# An antibody Fv against an HPr family phosphocarrier protein

The starting design is an antibody Fv that sits across helices and neighbouring loops of an HPr family phosphocarrier protein from Desulfosarcina. All structures, and the effect of every substitution, are computed rather than measured.

Target sequence: MSTRTITLQIVNALGLHARPAAQLAQLAGRAKGGVWIARGAEKINAGSLLDILTLGCMQGETITLSADDTADLDILEQMAGLVRSGFGEP

Starting design: VH: EVKLVESGGGLVKPGGSLKLSCAASGFFFDDQLLSWVRQTPEKRLEWVVSILGDLFTSYLDSVKGRFTVSRDNARNILYLQMTSLRSEDTAMYFCARRNVFLPRGVRPDLVWGAGTSVTVSS VL: DVLMTQTPLSLPVSLGDQASISCRSSQTLGPSKSNQLLDWFLQKPGQSPKLLIYKASNRASGVPDRFSGSGSGTDFTLKISRVEAEDLGVYYCFQLSETPFTFGGGTKLEIK

Predicted complex (target, then binder):
Amino acid sequence: MSTRTITLQIVNALGLHARPAAQLAQLAGRAKGGVWIARGAEKINAGSLLDILTLGCMQGETITLSADDTADLDILEQMAGLVRSGFGEP
Amino acid sequence: EVKLVESGGGLVKPGGSLKLSCAASGFFFDDQLLSWVRQTPEKRLEWVVSILGDLFTSYLDSVKGRFTVSRDNARNILYLQMTSLRSEDTAMYFCARRNVFLPRGVRPDLVWGAGTSVTVSS
Amino acid sequence: DVLMTQTPLSLPVSLGDQASISCRSSQTLGPSKSNQLLDWFLQKPGQSPKLLIYKASNRASGVPDRFSGSGSGTDFTLKISRVEAEDLGVYYCFQLSETPFTFGGGTKLEIK
């Protein structure tokens, strides 16, 4: 297990639709190394808006955020903050 | 149900302009990848531009600065404003829609229109 | 840009034959992005292209099970287990993993 993982539950009603997906992709795109979102066995590049959307995460599902490079821990925490807050959505 | 109808094509001289329209019905534009794709006389398919809401817009390099995609969500119309047209822009222009938000059990639904012809010729 | 190379350019068959079409990308579409955002289309004469396969291996709605897609990374294959007359036309692969999105050059499936 990477020491650079954070496991979270999706809390907003619409899940990782276009706006939340774009927020995550923008943060992950600033990373030095690989930043990933996993749901079960499916793992995708968090810097890719289309990858996040095609993953299709809905409210109540569990995701795992991870980063390959320790320089990206602050990005990982900012992404976790967005998920915990429900992206400002009900 | 989902229908896309392109219009606005025609014959134009090099350096000219055209504005293509794509009237859409049967879906909301949210979370939909909307695209203009062209097929050249040689039958090659070229992706021209895609738009996803106000969050993502990406153009083929050769059309950047000359083509502008826009949308009118109230009327469900996608536009392609073309300027500085060149002979290599001659093609059938298709509007296409693909859903990209795929929760479990949801398959992509891809619809193309029948196309509108653009000829750039002296 | 990701170059998509399709082979063969022309594939003559007899009805009932198996057909196999290859698509190779100039860079990996695979595990570093973890989605194989690669589609296969069929364009019949006088028609718009129609989706056959999405995410490299998933059949679109209404597509017969004689069509199958496989591959990952840089090498992708579309197979038709028993070609029927309605399968004739031009097949394209298309990647939407990285902009600019790109099509393969097409493979014409025709009666020999």

Binder residues are labelled heavy or light and numbered sequentially along each chain. Heavy L52 and F56 rest on target L49, while heavy V100, light L37 and light F101 gather around target L50. Heavy F101 lies against target L16, H17, L53, G56 and M58, flanked by backbone hydrogen bonds from heavy V100 to target T54 and from heavy L102 to target L53. Salt bridges join heavy D54 to target R19 and heavy R104 to target E61.

## Nonpolar contacts of CDR-H2, CDR-H3 and CDR-L3

Each round is compared with the incumbent, the best design so far. Round 1 substitutes L to G at heavy position 55 and F to Y at light position 101, and appears to impair predicted binding severely. Heavy L55 covers target A18 and A22, and light F101 touches target L50. The variant cannot be placed reliably, so its contacts are unknown. Glycine removes a nonpolar side chain and tyrosine adds a hydroxyl near a nonpolar surface; either could be costly.

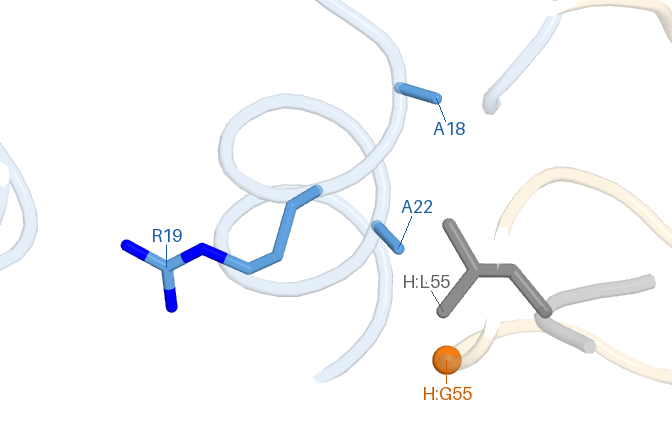
Heavy L55 to G beside target A18, R19 and A22, with old side chains in gray, new in orange and target residues in blue. Each close-up shows one of several predicted models, with close polar atoms joined by dashes; the text counts only contacts that most of the models share.

Round 2 combines P to V at heavy position 103 with L to K at light position 96, and its computed binding is judged far worse. Heavy P103 leans on target M58, and light L96 grazes target L50. Again no dependable pose emerges. Losing proline may loosen CDR-H3, or lysine may bring a charge too near target L50. The starting design remains the incumbent.

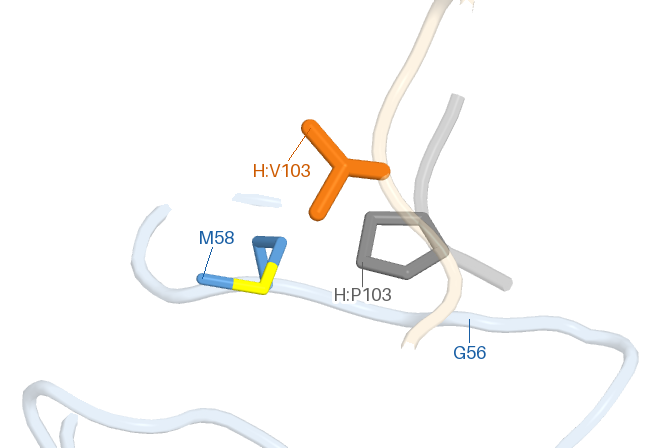
Heavy P103 to V, laid onto the earlier design's pose, with target G56 and M58.

## The heavy chain around target A18

In round 3, D to N at heavy position 31 with Q to H at heavy position 32 is a predicted gain for binding. Heavy D31 only brushes target A18, whereas N31 hydrogen-bonds to its backbone. An amide can donate a hydrogen bond that a carboxylate cannot, which may explain the gain. Heavy position 32 has no lasting contact before or after, but its share cannot be separated. Both substitutions are kept.

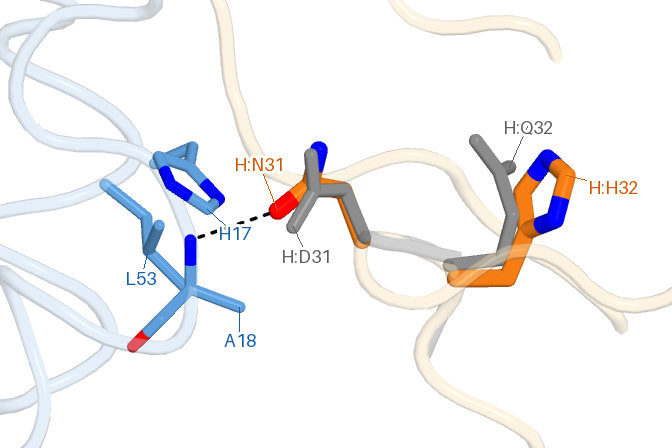
Heavy D31 to N and Q32 to H, with target H17, A18 and L53.

Carrying L to F at heavy position 55 and L to V at heavy position 110, the round 4 design is expected to bind more strongly, and becomes the incumbent. Heavy F55 covers target A18, R19 and A22, as leucine does by this stage, but the broader ring may fit this helical surface more fully. Heavy position 110 holds no stable contact either way, though an indirect contribution is possible.

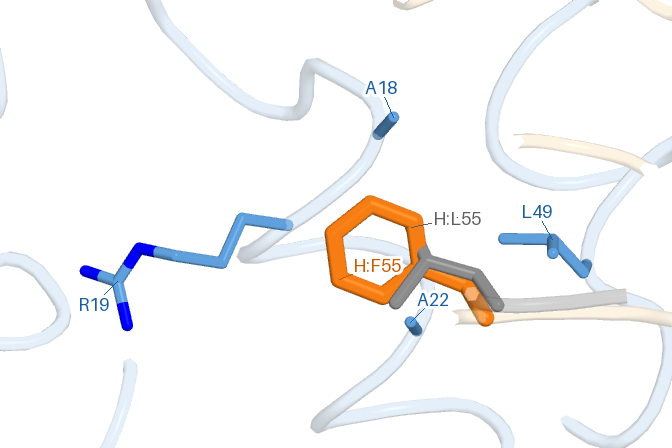
Heavy L55 to F, with target A18, R19, A22 and L49.

In round 5, T to I at heavy position 57 appears to leave predicted binding about the same. Neither residue engages the target steadily, so the added nonpolar surface presumably finds no partner. Threonine stays.

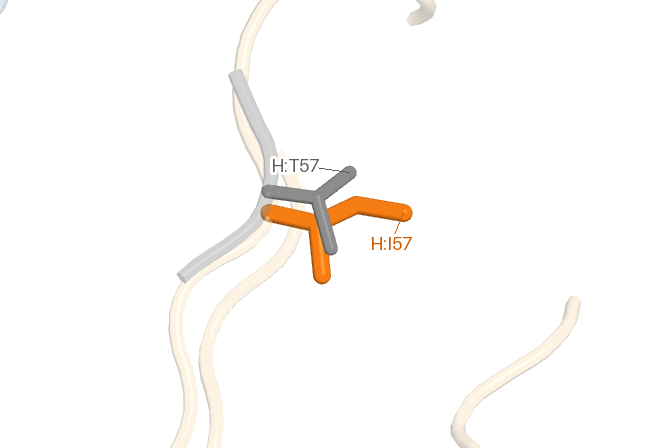
Heavy T57 to I, with no target residue near enough to draw.

## Around target L50, L53 and T54

Round 6 tests K to P at light position 55, and modelled binding is judged worse. The CDR-L2 lysine lies against target T54 and hydrogen-bonds to its backbone; proline does neither. Light P31, S32 and L37 also lose their respective contacts with target I44, K43 and L50, suggesting that the disturbance spreads to CDR-L1.

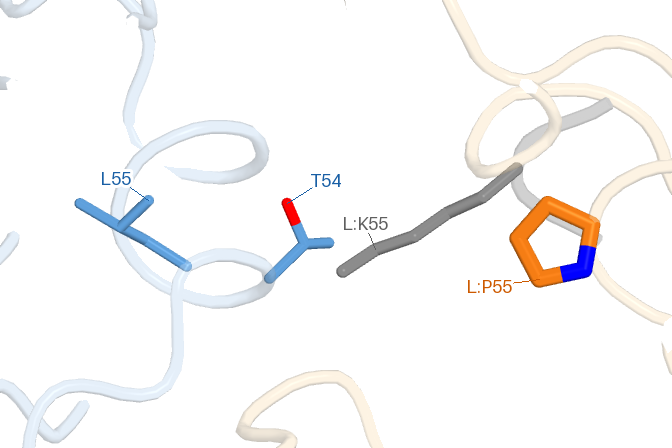
Light K55 to P, with target T54 and L55.

In round 7, L to N at light position 96 is a predicted loss for binding. In the incumbent this leucine nestles against target L50. Asparagine lets go, and light L37 loses the same partner. New contacts from heavy F56 to target L50 and from light K55 to target E42, a salt bridge, do not compensate. Target L50 seems to prefer nonpolar neighbours.

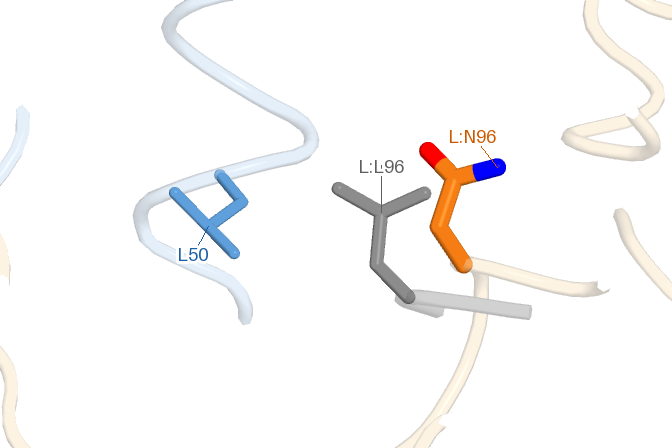
Light L96 to N, with target L50.

With F to Y at heavy position 55 and F to H at heavy position 101, the round 8 design is expected to bind more weakly. Heavy Y55 keeps the same partners. Heavy H101 forms hydrogen bonds to the backbone of target L14, L16 and L53 but leaves G56. Its neighbours, heavy V100 and L102, lose their backbone hydrogen bonds, and V100 releases target L50. This rearrangement may outweigh new bonds elsewhere, from heavy N31 to target A18 and light K55 to target E42, although the tyrosine could also contribute. The round 4 design stands.

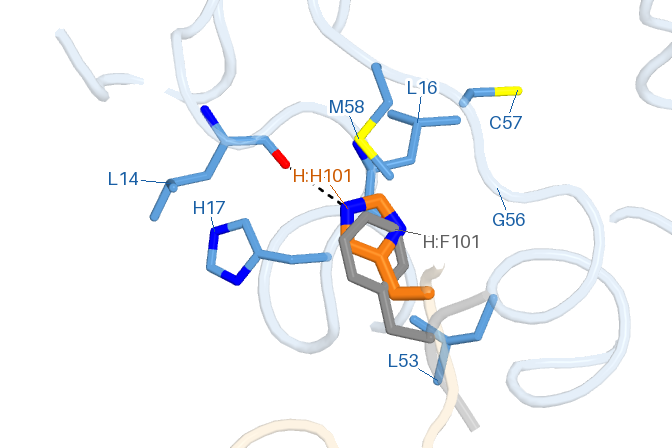
Heavy F101 to H, with target L14, L16, H17, L53, G56, C57 and M58.

## Along CDR-H3 and CDR-L1

In round 9, D to I at heavy position 109 appears to improve predicted binding, and is carried forward. Neither residue has a lasting target contact. The hydrogen bond from heavy N31 to target A18, absent in the round 4 design, returns. Removing the charge may help CDR-H3 settle, but no direct contact explains the result.

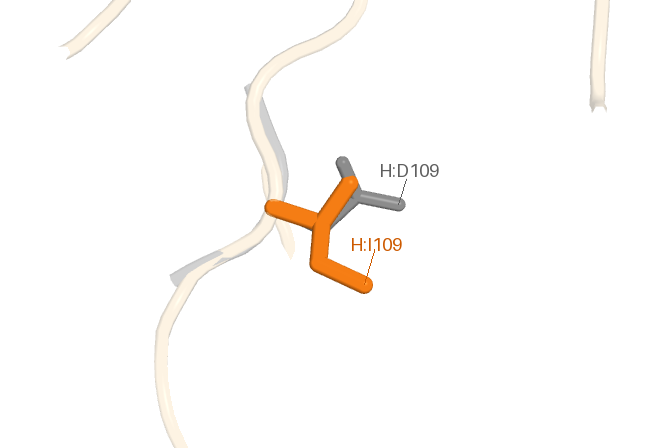
Heavy D109 to I, with no target residue near enough to draw.

Round 10 substitutes S to L at light position 34, and computed binding is judged about equivalent. Leucine keeps serine's contact with target E42 and adds A41, whose backbone now bonds to light S32. Heavy R104 regains its salt bridge to target E61 but approaches the like-charged target R39. The extra contacts bring no clear benefit, and serine stays.

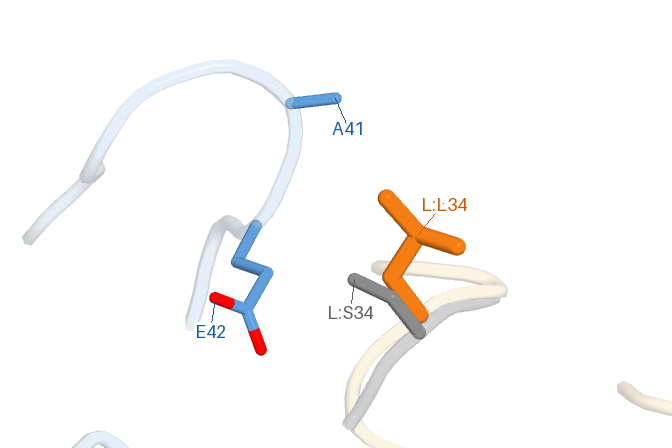
Light S34 to L, with target A41 and E42.

In round 11, P to Q at light position 31 with K to H at light position 55 is a predicted loss. Proline touches target W36 and I44, glutamine only W36. Histidine scarcely reaches target T54 and lacks lysine's hydrogen bond. Heavy V100 also loses its bond to target T54, while light S32 and L37 part from target K43 and D51. The pattern recalls round 6, but either substitution may be responsible.

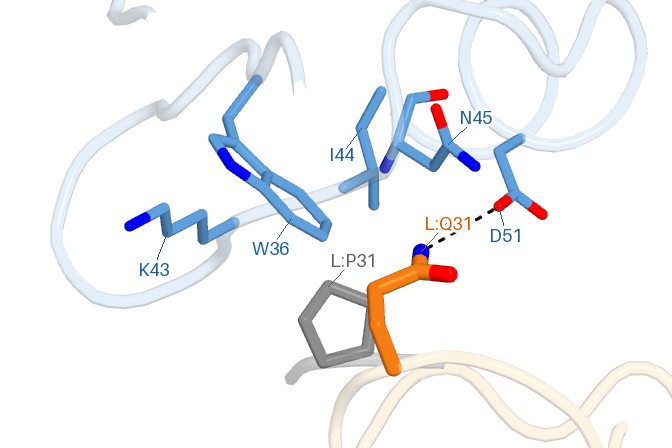
Light P31 to Q, with target W36, K43, I44, N45 and D51.

Carrying L to E at heavy position 102, the round 12 design is expected to be a weaker binder. Glutamate preserves the backbone bond to target L53 and the contact with T54, and heavy R104 again approaches target E61 and R39. No lost contact explains the outcome; one plausible cost is partly stripping water from a carboxylate. Leucine is retained.

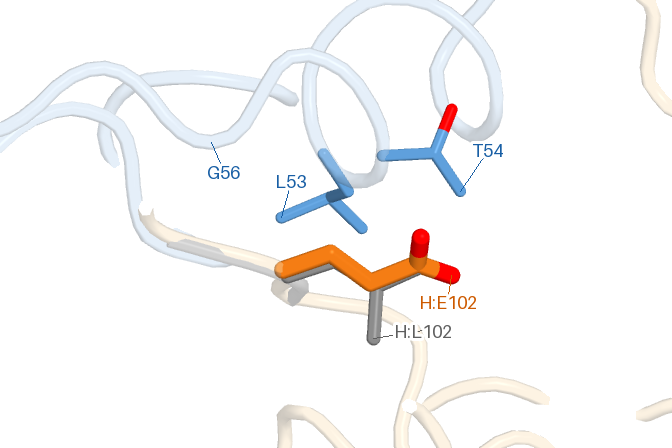
Heavy L102 to E, with target L53, T54 and G56.

## The flanks of target L50 and E42

In round 13, L to I at heavy position 52 with F to P at light position 101 appears to have little effect on predicted binding. Isoleucine extends the contact with target L49 to L50 and L53. Proline gives up target L50, and light L37 leaves target D51. Gains and losses may cancel, or each may be small. Neither substitution is kept.

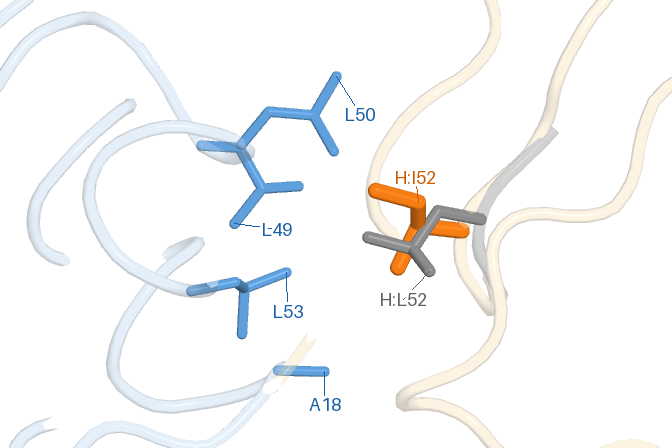
Heavy L52 to I, with target A18, L49, L50 and L53.

Round 14 tests S to P at light position 34, and modelled binding is judged comparable to the incumbent's. Proline still touches target E42, although light S32 loses target K43. As with leucine, the position seems tolerant, and serine stays.

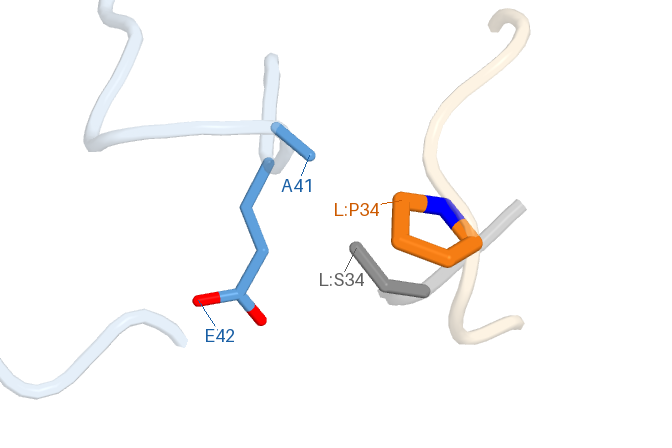
Light S34 to P, with target A41 and E42.

In round 15, F to M at light position 101 is predicted to be roughly binding-neutral and is not adopted. Phenylalanine rests on target L50, whereas methionine only skims it, suggesting that the ring is dispensable.

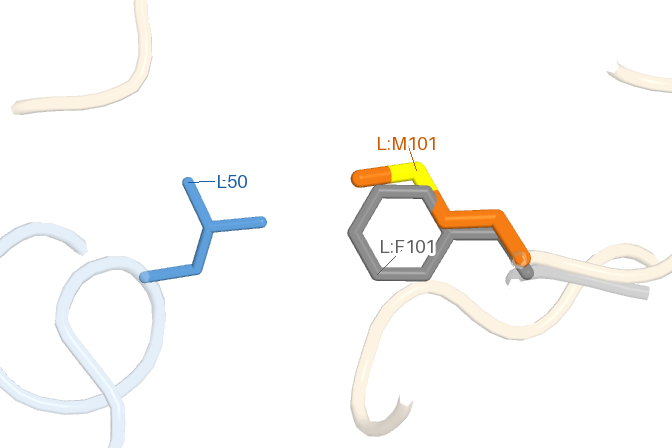
Light F101 to M, with target L50.

## The interface as a whole

The best design is that of round 9, predicted to bind far better than the start. It carries heavy N31, H32, F55, I109 and V110, with the light chain unchanged.

Final design: VH: EVKLVESGGGLVKPGGSLKLSCAASGFFFDNHLLSWVRQTPEKRLEWVVSILGDFFTSYLDSVKGRFTVSRDNARNILYLQMTSLRSEDTAMYFCARRNVFLPRGVRPIVVWGAGTSVTVSS VL: DVLMTQTPLSLPVSLGDQASISCRSSQTLGPSKSNQLLDWFLQKPGQSPKLLIYKASNRASGVPDRFSGSGSGTDFTLKISRVEAEDLGVYYCFQLSETPFTFGGGTKLEIK

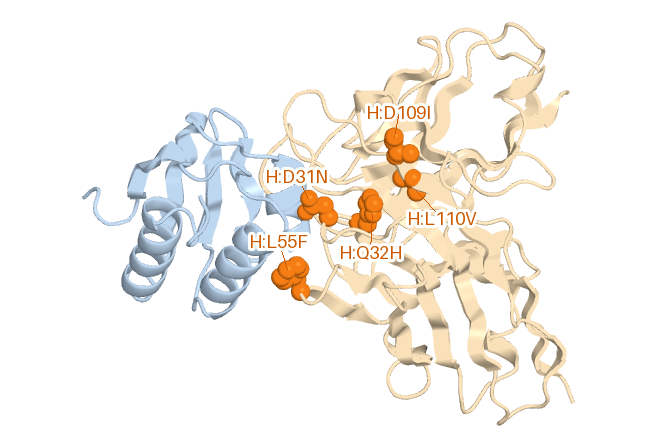
The final complex, with the target in pale blue, the binder in pale orange and side chains that differ from the start as orange spheres.

The predictions favor nonpolar cover for target L49, L50 and L53, supplied by heavy L52, F56 and V100 and light L37 and L96. They favor keeping heavy V100 to P103 nonpolar, with phenylalanine at heavy 101 and the flanking backbone hydrogen bonds intact, and a long hydrogen-bond donor, light K55, at target T54. Near target A18, the preferred design has an amide at heavy 31 and an aromatic ring at heavy 55, though neither is tested alone. Away from direct contact, isoleucine is preferred to aspartate at heavy 109.

Heavy 57 and light 34 and 101 tolerate some variation. The predictions disfavor polar or charged residues at light 96, a carboxylate at heavy 102 and loss of light K55. On the weaker evidence of paired substitutions, they also disfavor glycine at heavy 55, histidine at heavy 101 and replacing the prolines at heavy 103 and light 31.